# Tuning an antibody against bacterial HPr

The target is the bacterial phosphocarrier protein HPr: MPSRQVAVAHDHGLHARPAALFVNLAKQFASSIELRKGEKSADGKSILGVMALAVKQHEEIEVIANGPDEQEALERLTELLMSKAD

The starting binder is an antibody Fv: VH: EVQLVESGGGLVQPGGSLRLSCAASGFTFSYHFMNWVRQAPGKGLEWVSWIISEDGFSYYADSVKGRFTISRDNAKNSLSLQMNSLRDEDTAVYYCARELPRGFYYGMDVWGQGTTVTVSS VL: DIQMTQSPSSVSASVGDRVTITCRASQGISSYLAWYQQKPGKAPKFLIYAASKLQSGVPSRFSGSGSGTDFTLTISSLQPEDFATYYCLQDYDAVLTFGGGTKVEIK

Folding the sequences together gives this model.
Amino acid sequence: MPSRQVAVAHDHGLHARPAALFVNLAKQFASSIELRKGEKSADGKSILGVMALAVKQHEEIEVIANGPDEQEALERLTELLMSKAD
Amino acid sequence: EVQLVESGGGLVQPGGSLRLSCAASGFTFSYHFMNWVRQAPGKGLEWVSWIISEDGFSYYADSVKGRFTISRDNAKNSLSLQMNSLRDEDTAVYYCARELPRGFYYGMDVWGQGTTVTVSS
Amino acid sequence: DIQMTQSPSSVSASVGDRVTITCRASQGISSYLAWYQQKPGKAPKFLIYAASKLQSGVPSRFSGSGSGTDFTLTISSLQPEDFATYYCLQDYDAVLTFGGGTKVEIK
């Protein structure tokens, strides 16, 4: 199962609108998506799950994708997590 | 063609209720955040609410919190705003608006023509 | 809530002039600011996102700048069709807020 470690760039981390945007993108892939922060994990397609991780700006998380589009999912999701509005 | 059409506006007395609808077409409705934005006569724009999912994950402006409920039906491509305990200051043109499809970049790129709500005794 | 203060409330300018509109946030919002144009009787039109990025189809005479609390919208050479009211919107927070608007009038 391919995975990537990424630090979340968004000023609010994965809370409210950034979390909702992540989940909305993740739902567009057929692959299952998992986020891990230390020993905690969440379904990347679950808004409440992702928010419960309480990921803050610059915290590292692991994104794990498994399925037919897993490489594209990892690329697109990690690109989103690292993006800032310049 | 991407289209949003609001309906359900009208005249209502203070303390009354009204339900607005927004019919969406020409895009994959379930992929987009949806917003309500209002504009009182001669005044600026005021954001009212946004929603992402049918499970009701949503946020509201303080001015309407507890009185208005945003909802969506992805099978019918429709957005709704239930407005209760209406006040004079709720008089406005109400727009529905679609968010940009992706990314952390935010913008309401498609708007309806608006529906007018008048709250008057 | 994050309050957005626009200035000036109105401006009169001639075709060809450079027009600058400012927007100030009550707290830091990074670059999570958008600009909208609205003509009388019409719905708003999306111009700029992420403080400085032009929406598709927006003329290059429009530009945005700023980060943190102070933002500007610039029209480099005002055209007759640019007569409108302009609004900033912060989307840094879960509760969105518009500025009060700036009406651009052509002399």

At the center of the site, a helix presents target R17, A20, L21 and N24 to the heavy-chain loops, and R17 forms a salt bridge with heavy-chain E99. Light-chain residues meet the target's H10–H12 loop and C-terminal tail. Numbering is sequential along each chain.

All structures and outcomes here come from computational prediction, not measurement. Each step is compared with the best design so far, called the reference.

## 1. Heavy-chain Y106F

In which direction does heavy-chain Y106F push predicted binding? Sharply upward. Both rings rest against target R17 and L21 from CDR-H3, while light-chain Y32 gains a hydrogen bond to target D11. Tyrosine's hydroxyl may be costly to bury beside the leucine. This variant becomes the reference.

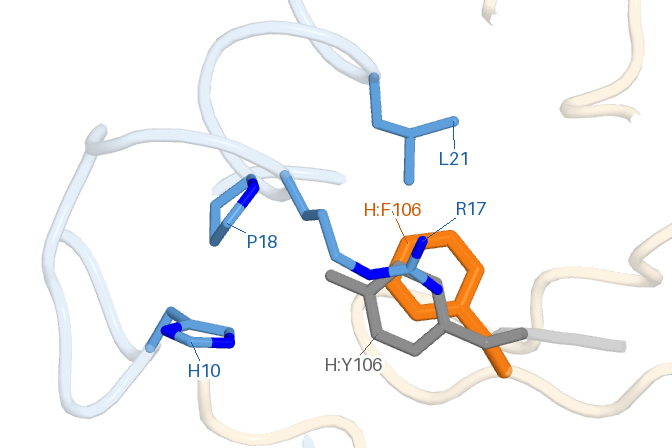
Heavy-chain Y106F, with the old side chain gray, the new one orange, and target H10, R17, P18 and L21 blue. The close-ups each come from a single predicted structure, whose polar contacts are dashed; the discussion ignores those that don't recur across predictions.

## 2. Heavy-chain E54G, light-chain D91N and Y92Q

Up, down, or flat: predicted binding after these three substitutions? Down. In CDR-L3, Q92 hydrogen-bonds to target H12 through its side chain, where tyrosine used its backbone, and position 91 still only grazes target R17. Heavy-chain S30 and I52 lose their hold on target N24. This step alone cannot assign blame.

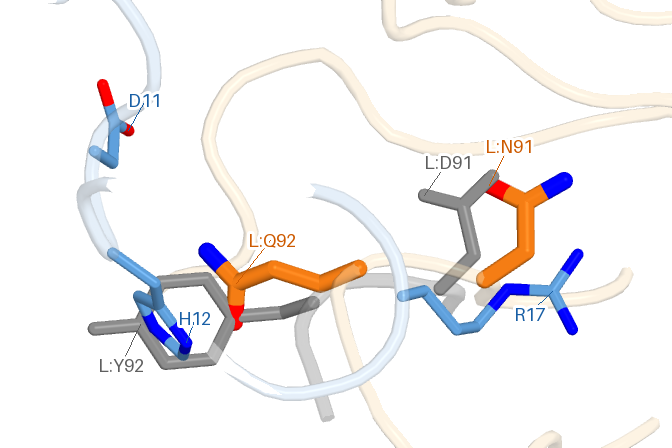
Light-chain Y92Q and D91N beside target D11, H12 and R17.

## 3. Heavy-chain H32Q, I52W and F106Y

Is this variant a weaker or stronger partner for HPr? Much weaker, the prediction suggests, with no reliable placement on the target. It restores the less favored tyrosine at heavy-chain 106 and puts a bulky tryptophan where CDR-H2 I52 meets target N24, near heavy-chain H32. Crowding is plausible but unproven.

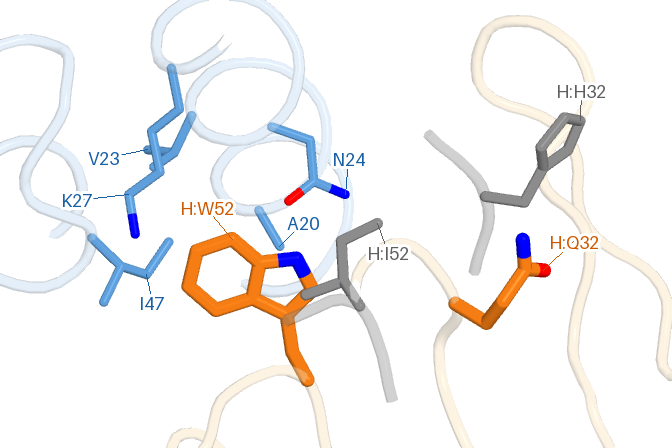
Heavy-chain I52W and H32Q near target A20, N24 and K27.

## 4. Heavy-chain F33W, light-chain A50F and K53I

How does this trio compare with the reference in predicted affinity? It falls far short, and its binding geometry is uncertain. In the reference, heavy-chain F33 lies against target R17, A20 and L21. In CDR-L2, A50 skims target A85 and K53 forms a salt bridge with target D86. Added bulk, the lost charge or both could be responsible.

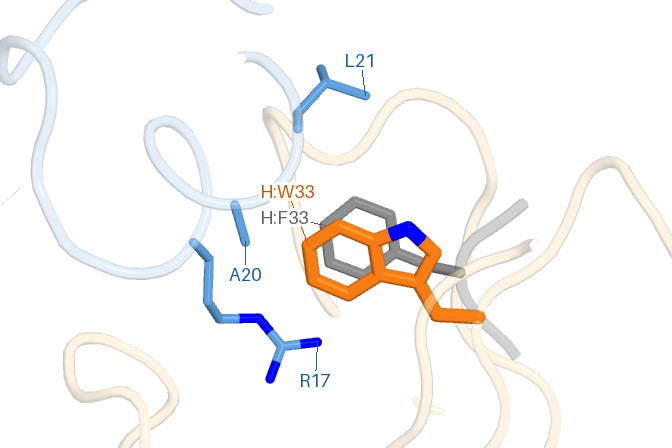
Heavy-chain F33W with target R17, A20 and L21.

## 5. Heavy-chain E54G

True or false: heavy-chain E54G alone changes predicted binding very little. False; it deteriorates. This CDR-H2 glutamate has no consistent target contact, and glycine merely brushes target K27. Yet heavy-chain S30 and I52 again release target N24, perhaps because glycine loosens the loop. This substitution could account for the decline in step 2.

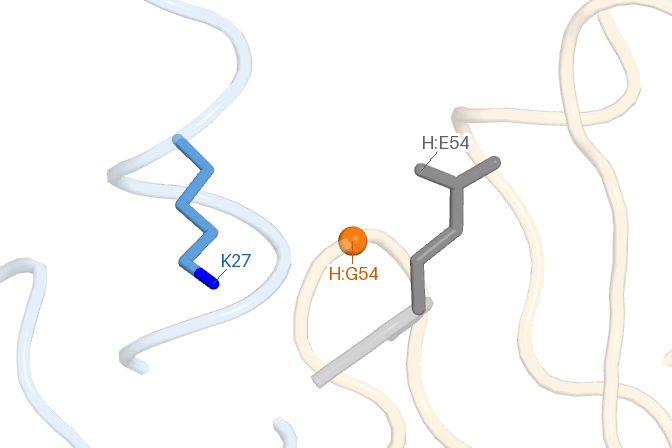
Heavy-chain E54G near target K27, with the old binder overlaid on the new pose.

## 6. Heavy-chain H32Y, light-chain Y92Q and A94S

Which way do these substitutions move predicted binding? Upward. Light-chain Y92 engages target H12, whereas Q92 hydrogen-bonds to target D11 and H12 and, through its backbone, H10. Heavy-chain 32 and light-chain 94 make little contact before or after. Glutamine's amide plausibly suits this polar loop, though the credit belongs to the group. All three carry forward.

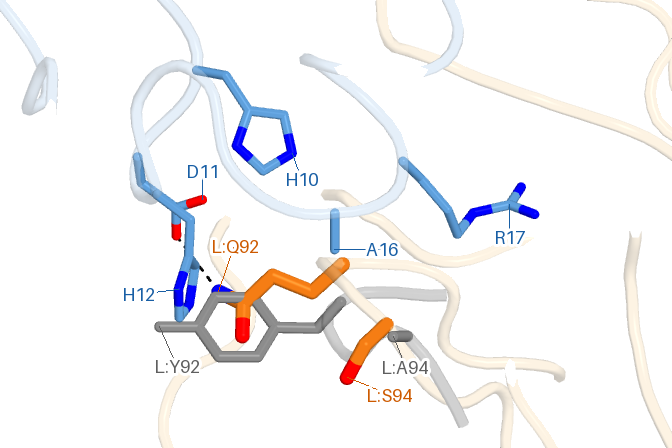
Light-chain Y92Q and A94S with target H10, D11, H12, A16 and R17.

## 7. Heavy-chain F57I

Does modelled binding rise, fall or hold after heavy-chain F57I? It falls. The CDR-H2 phenylalanine spans target A16, A20, I47 and M51. Isoleucine keeps target I47 and reaches L48 but gives up the rest, suggesting that a broad ring covers this hydrophobic patch better.

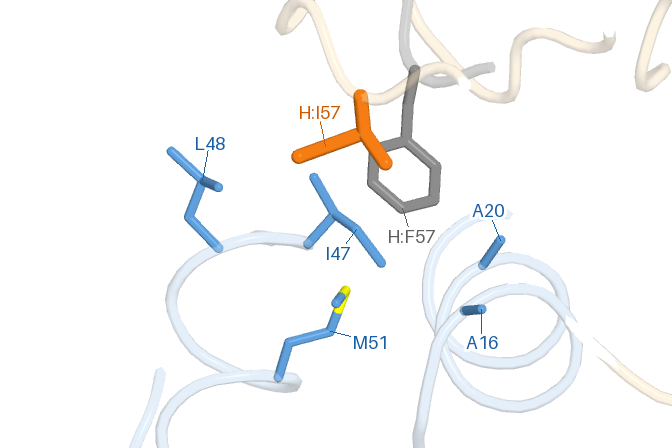
Heavy-chain F57I among target A16, A20, I47, L48 and M51.

## 8. Heavy-chain F33Y and E99Y, light-chain Q92S

Does this combination make a weaker or stronger partner? A far weaker one is predicted, with no trustworthy bound arrangement. Heavy-chain E99Y removes the CDR-H3 charge that pairs with target R17, and F33Y adds a hydroxyl nearby. Light-chain Q92S shortens the side chain reaching target D11 and H12. Any of these could contribute.

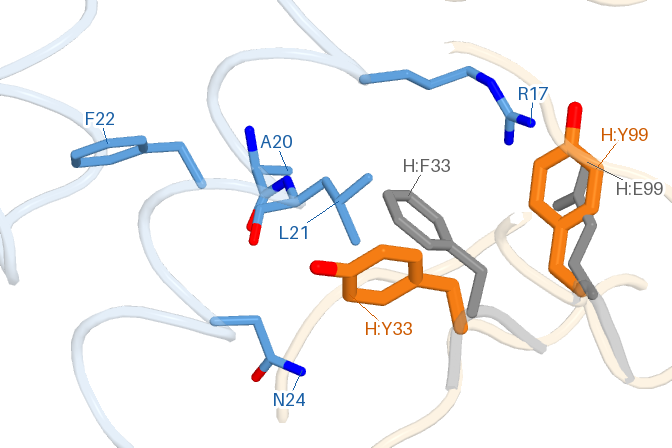
Heavy-chain F33Y and E99Y, overlaid on the reference pose, near target R17, A20 and L21.

## 9. Heavy-chain F33E

How does heavy-chain F33E measure up in expected affinity? It falls well below the reference. The new CDR-H1 glutamate forms a salt bridge with target R17 but surrenders the ring's packing against R17, A20 and L21. With heavy-chain E99 already pairing with that arginine, another charge seems a poor trade for nonpolar contact.

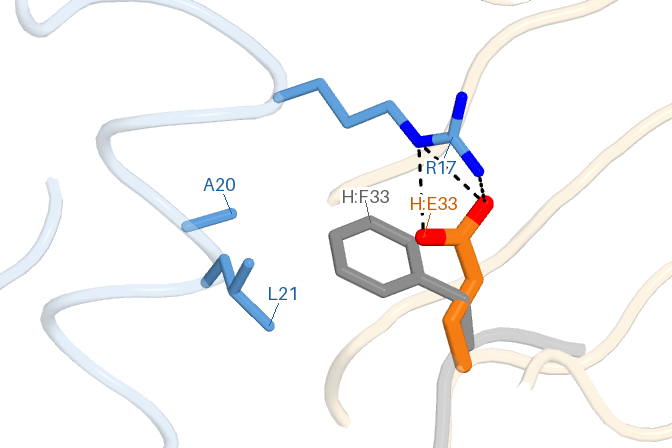
Heavy-chain F33E beside target R17, A20 and L21.

## 10. Heavy-chain F104W

True or false: heavy-chain F104W leaves computed binding about the same. False; it worsens. Both CDR-H3 rings nestle among target H10, P18, L21, L80, L81 and S83, and tryptophan even adds hydrogen bonds to the target backbone at L80 and S83. However, light-chain Y49 and K53 lose contacts with the target's tail. The larger ring may fit only with some strain.

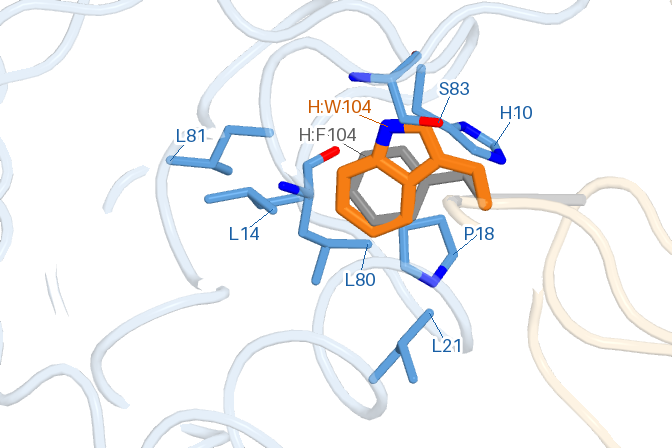
Heavy-chain F104W among target H10, P18, L21, L80, L81 and S83.

## 11. Light-chain Y32N

Where does light-chain Y32N send predicted binding? Downward. The CDR-L1 tyrosine leans on target H10 and D11, while asparagine hardly reaches that loop. Light-chain Q92 also loses its backbone hydrogen bond to target H10, so the ring may both cover the loop and steady its neighbors.

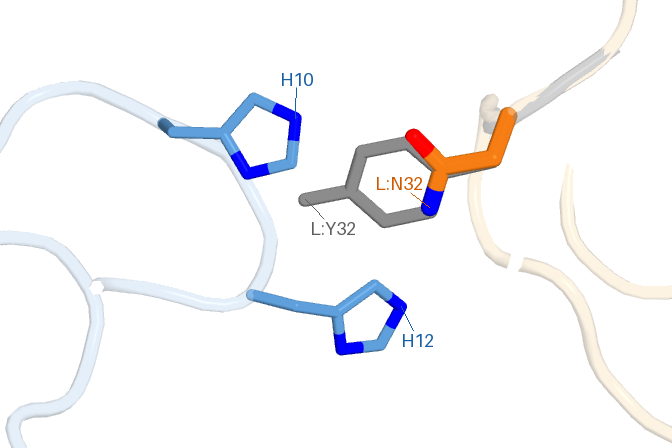
Light-chain Y32N near target H10 and H12, with the old binder overlaid on the new pose.

## 12. Heavy-chain D55Q

Up, down, or flat: modelled binding after heavy-chain D55Q? Down. Either residue at this CDR-H2 position only skims target K27, and no contact is lost, so the contacts do not explain the result. Longer-range attraction between aspartate and lysine is one possibility.

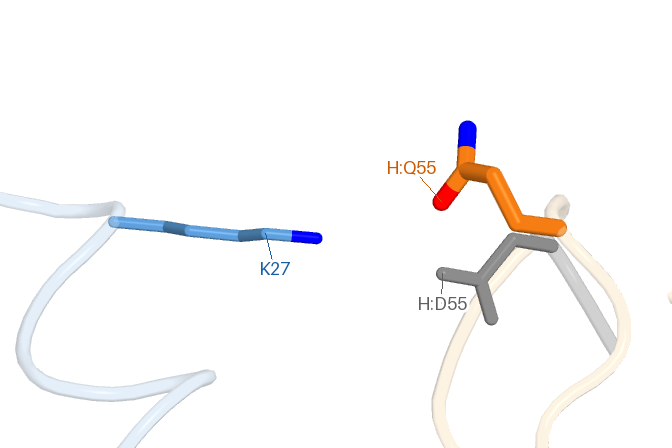
Heavy-chain D55Q beside target K27.

## 13. Heavy-chain F106W

Is the heavy-chain F106W variant a weaker or stronger partner? Weaker, by prediction. Tryptophan retains target R17 and L21 and adds P18, but heavy-chain S30 loses its hydrogen bond to target N24, and light-chain Y32 slips off target D11. The extra bulk may nudge the partners out of alignment.

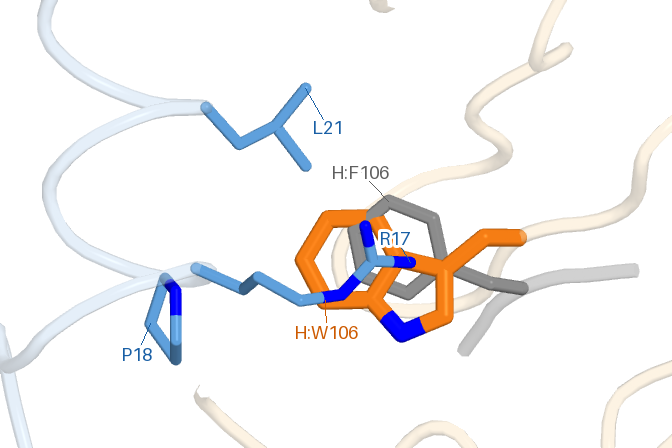
Heavy-chain F106W with target R17, P18 and L21.

## 14. Light-chain D91N

How does light-chain D91N alone compare in predicted affinity? It outperforms the reference and replaces it. Position 91 still has only marginal contact with target R17, but light-chain D93 gains hydrogen bonds to that arginine. Some contacts disappear, including the bond from light-chain Q92 to target H12. Removing a charge may let CDR-L3 settle differently, a benefit perhaps masked by heavy-chain E54G in step 2.

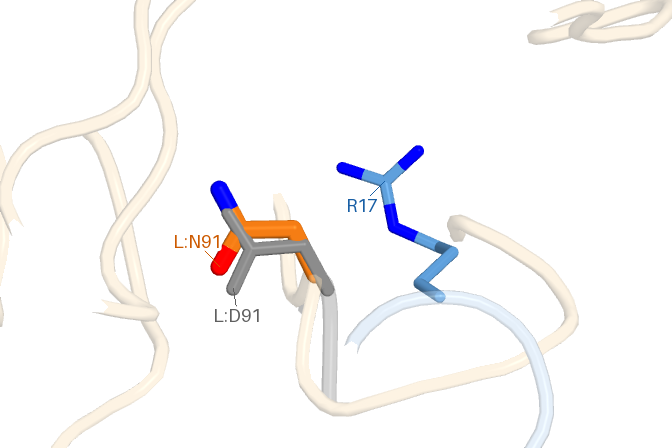
Light-chain D91N beside target R17.

## 15. Heavy-chain F104V

True or false: heavy-chain F104V makes little difference to predicted binding. False; it drops steeply. Valine keeps target H10 and S83 but no longer reaches P18, L21, L80 or L81. It probably leaves this hydrophobic pocket underfilled, which costs more here than tryptophan's extra size.

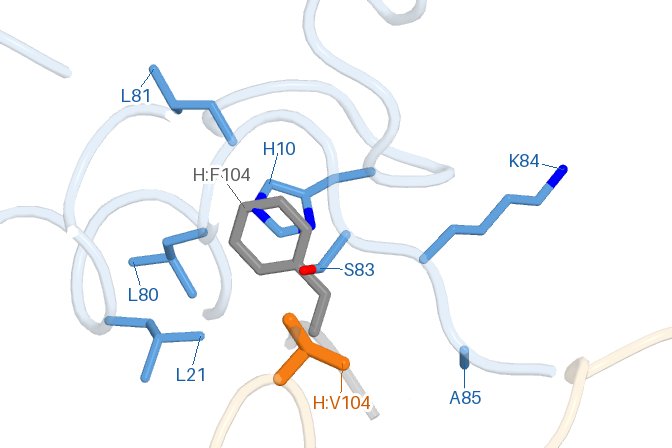
Heavy-chain F104V with target H10, L21, L80, L81 and S83.

## 16. Heavy-chain P101F and F104T, light-chain S30N

In which direction do these substitutions push computed binding? Far downward, leaving no dependable pose. In the reference, heavy-chain P101 rests on target L21, heavy-chain F104 fills its pocket, and light-chain S30 grazes target D11. Given the valine result, small, polar threonine is a likely culprit, though replacing proline could also reshape CDR-H3.

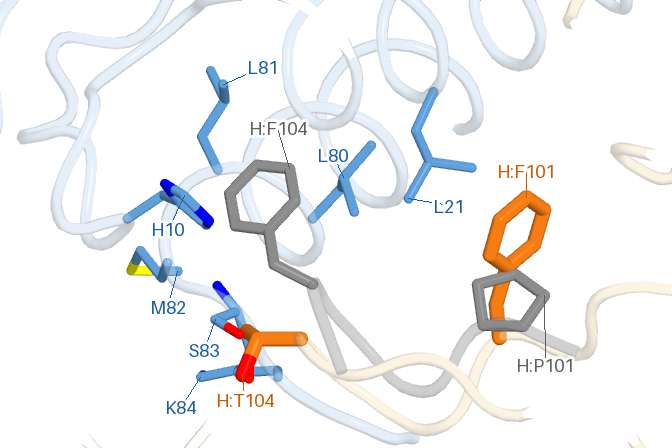
Heavy-chain F104T and P101F, overlaid on the reference pose, near target H10, L21, L80 and L81.

## What HPr wants from a binder

The best design comes from step 14 and is predicted to bind far better than the start. It carries heavy-chain H32Y and Y106F with light-chain D91N, Y92Q and A94S.

Its sequence is: VH: EVQLVESGGGLVQPGGSLRLSCAASGFTFSYYFMNWVRQAPGKGLEWVSWIISEDGFSYYADSVKGRFTISRDNAKNSLSLQMNSLRDEDTAVYYCARELPRGFYFGMDVWGQGTTVTVSS VL: DIQMTQSPSSVSASVGDRVTITCRASQGISSYLAWYQQKPGKAPKFLIYAASKLQSGVPSRFSGSGSGTDFTLTISSLQPEDFATYYCLQNQDSVLTFGGGTKVEIK

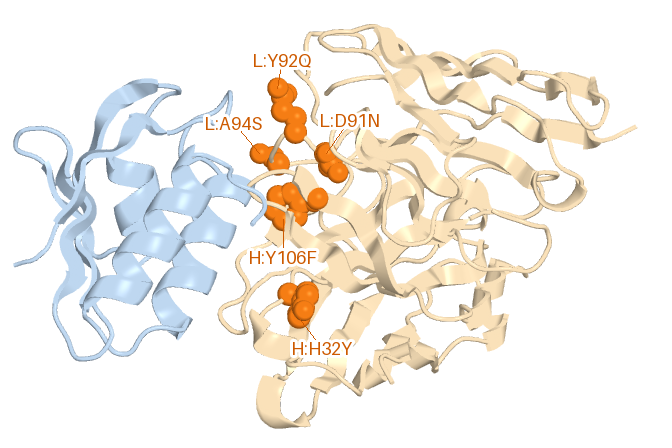
The final complex, with HPr pale blue, the binder pale orange and the substituted side chains as orange spheres.

The predictions favor phenylalanine on the target's nonpolar surfaces: heavy-chain F33 and F106 against target R17 and L21, heavy-chain F57 across target A16, A20, I47 and M51, and heavy-chain F104 in the pocket by target L80 and L81. The best design also keeps the salt bridge from heavy-chain E99 to target R17, although E99 is never tested alone.

Along the target's H10–H12 loop and R17, they favor an aromatic light-chain Y32 and a polar CDR-L3, with neutral N91 and hydrogen bonding from Q92 and D93. Support for light-chain Q92 comes only from a combined step.

They disfavor shrinking the rings at heavy-chain 57 and 104, enlarging those at 104 and 106, adding a hydroxyl at 106, or trading the ring at 33 for an acid. They also favor keeping heavy-chain E54 and D55, despite their scant contact. A new hydrogen bond or salt bridge does not ensure better predicted binding when the surrounding fit suffers.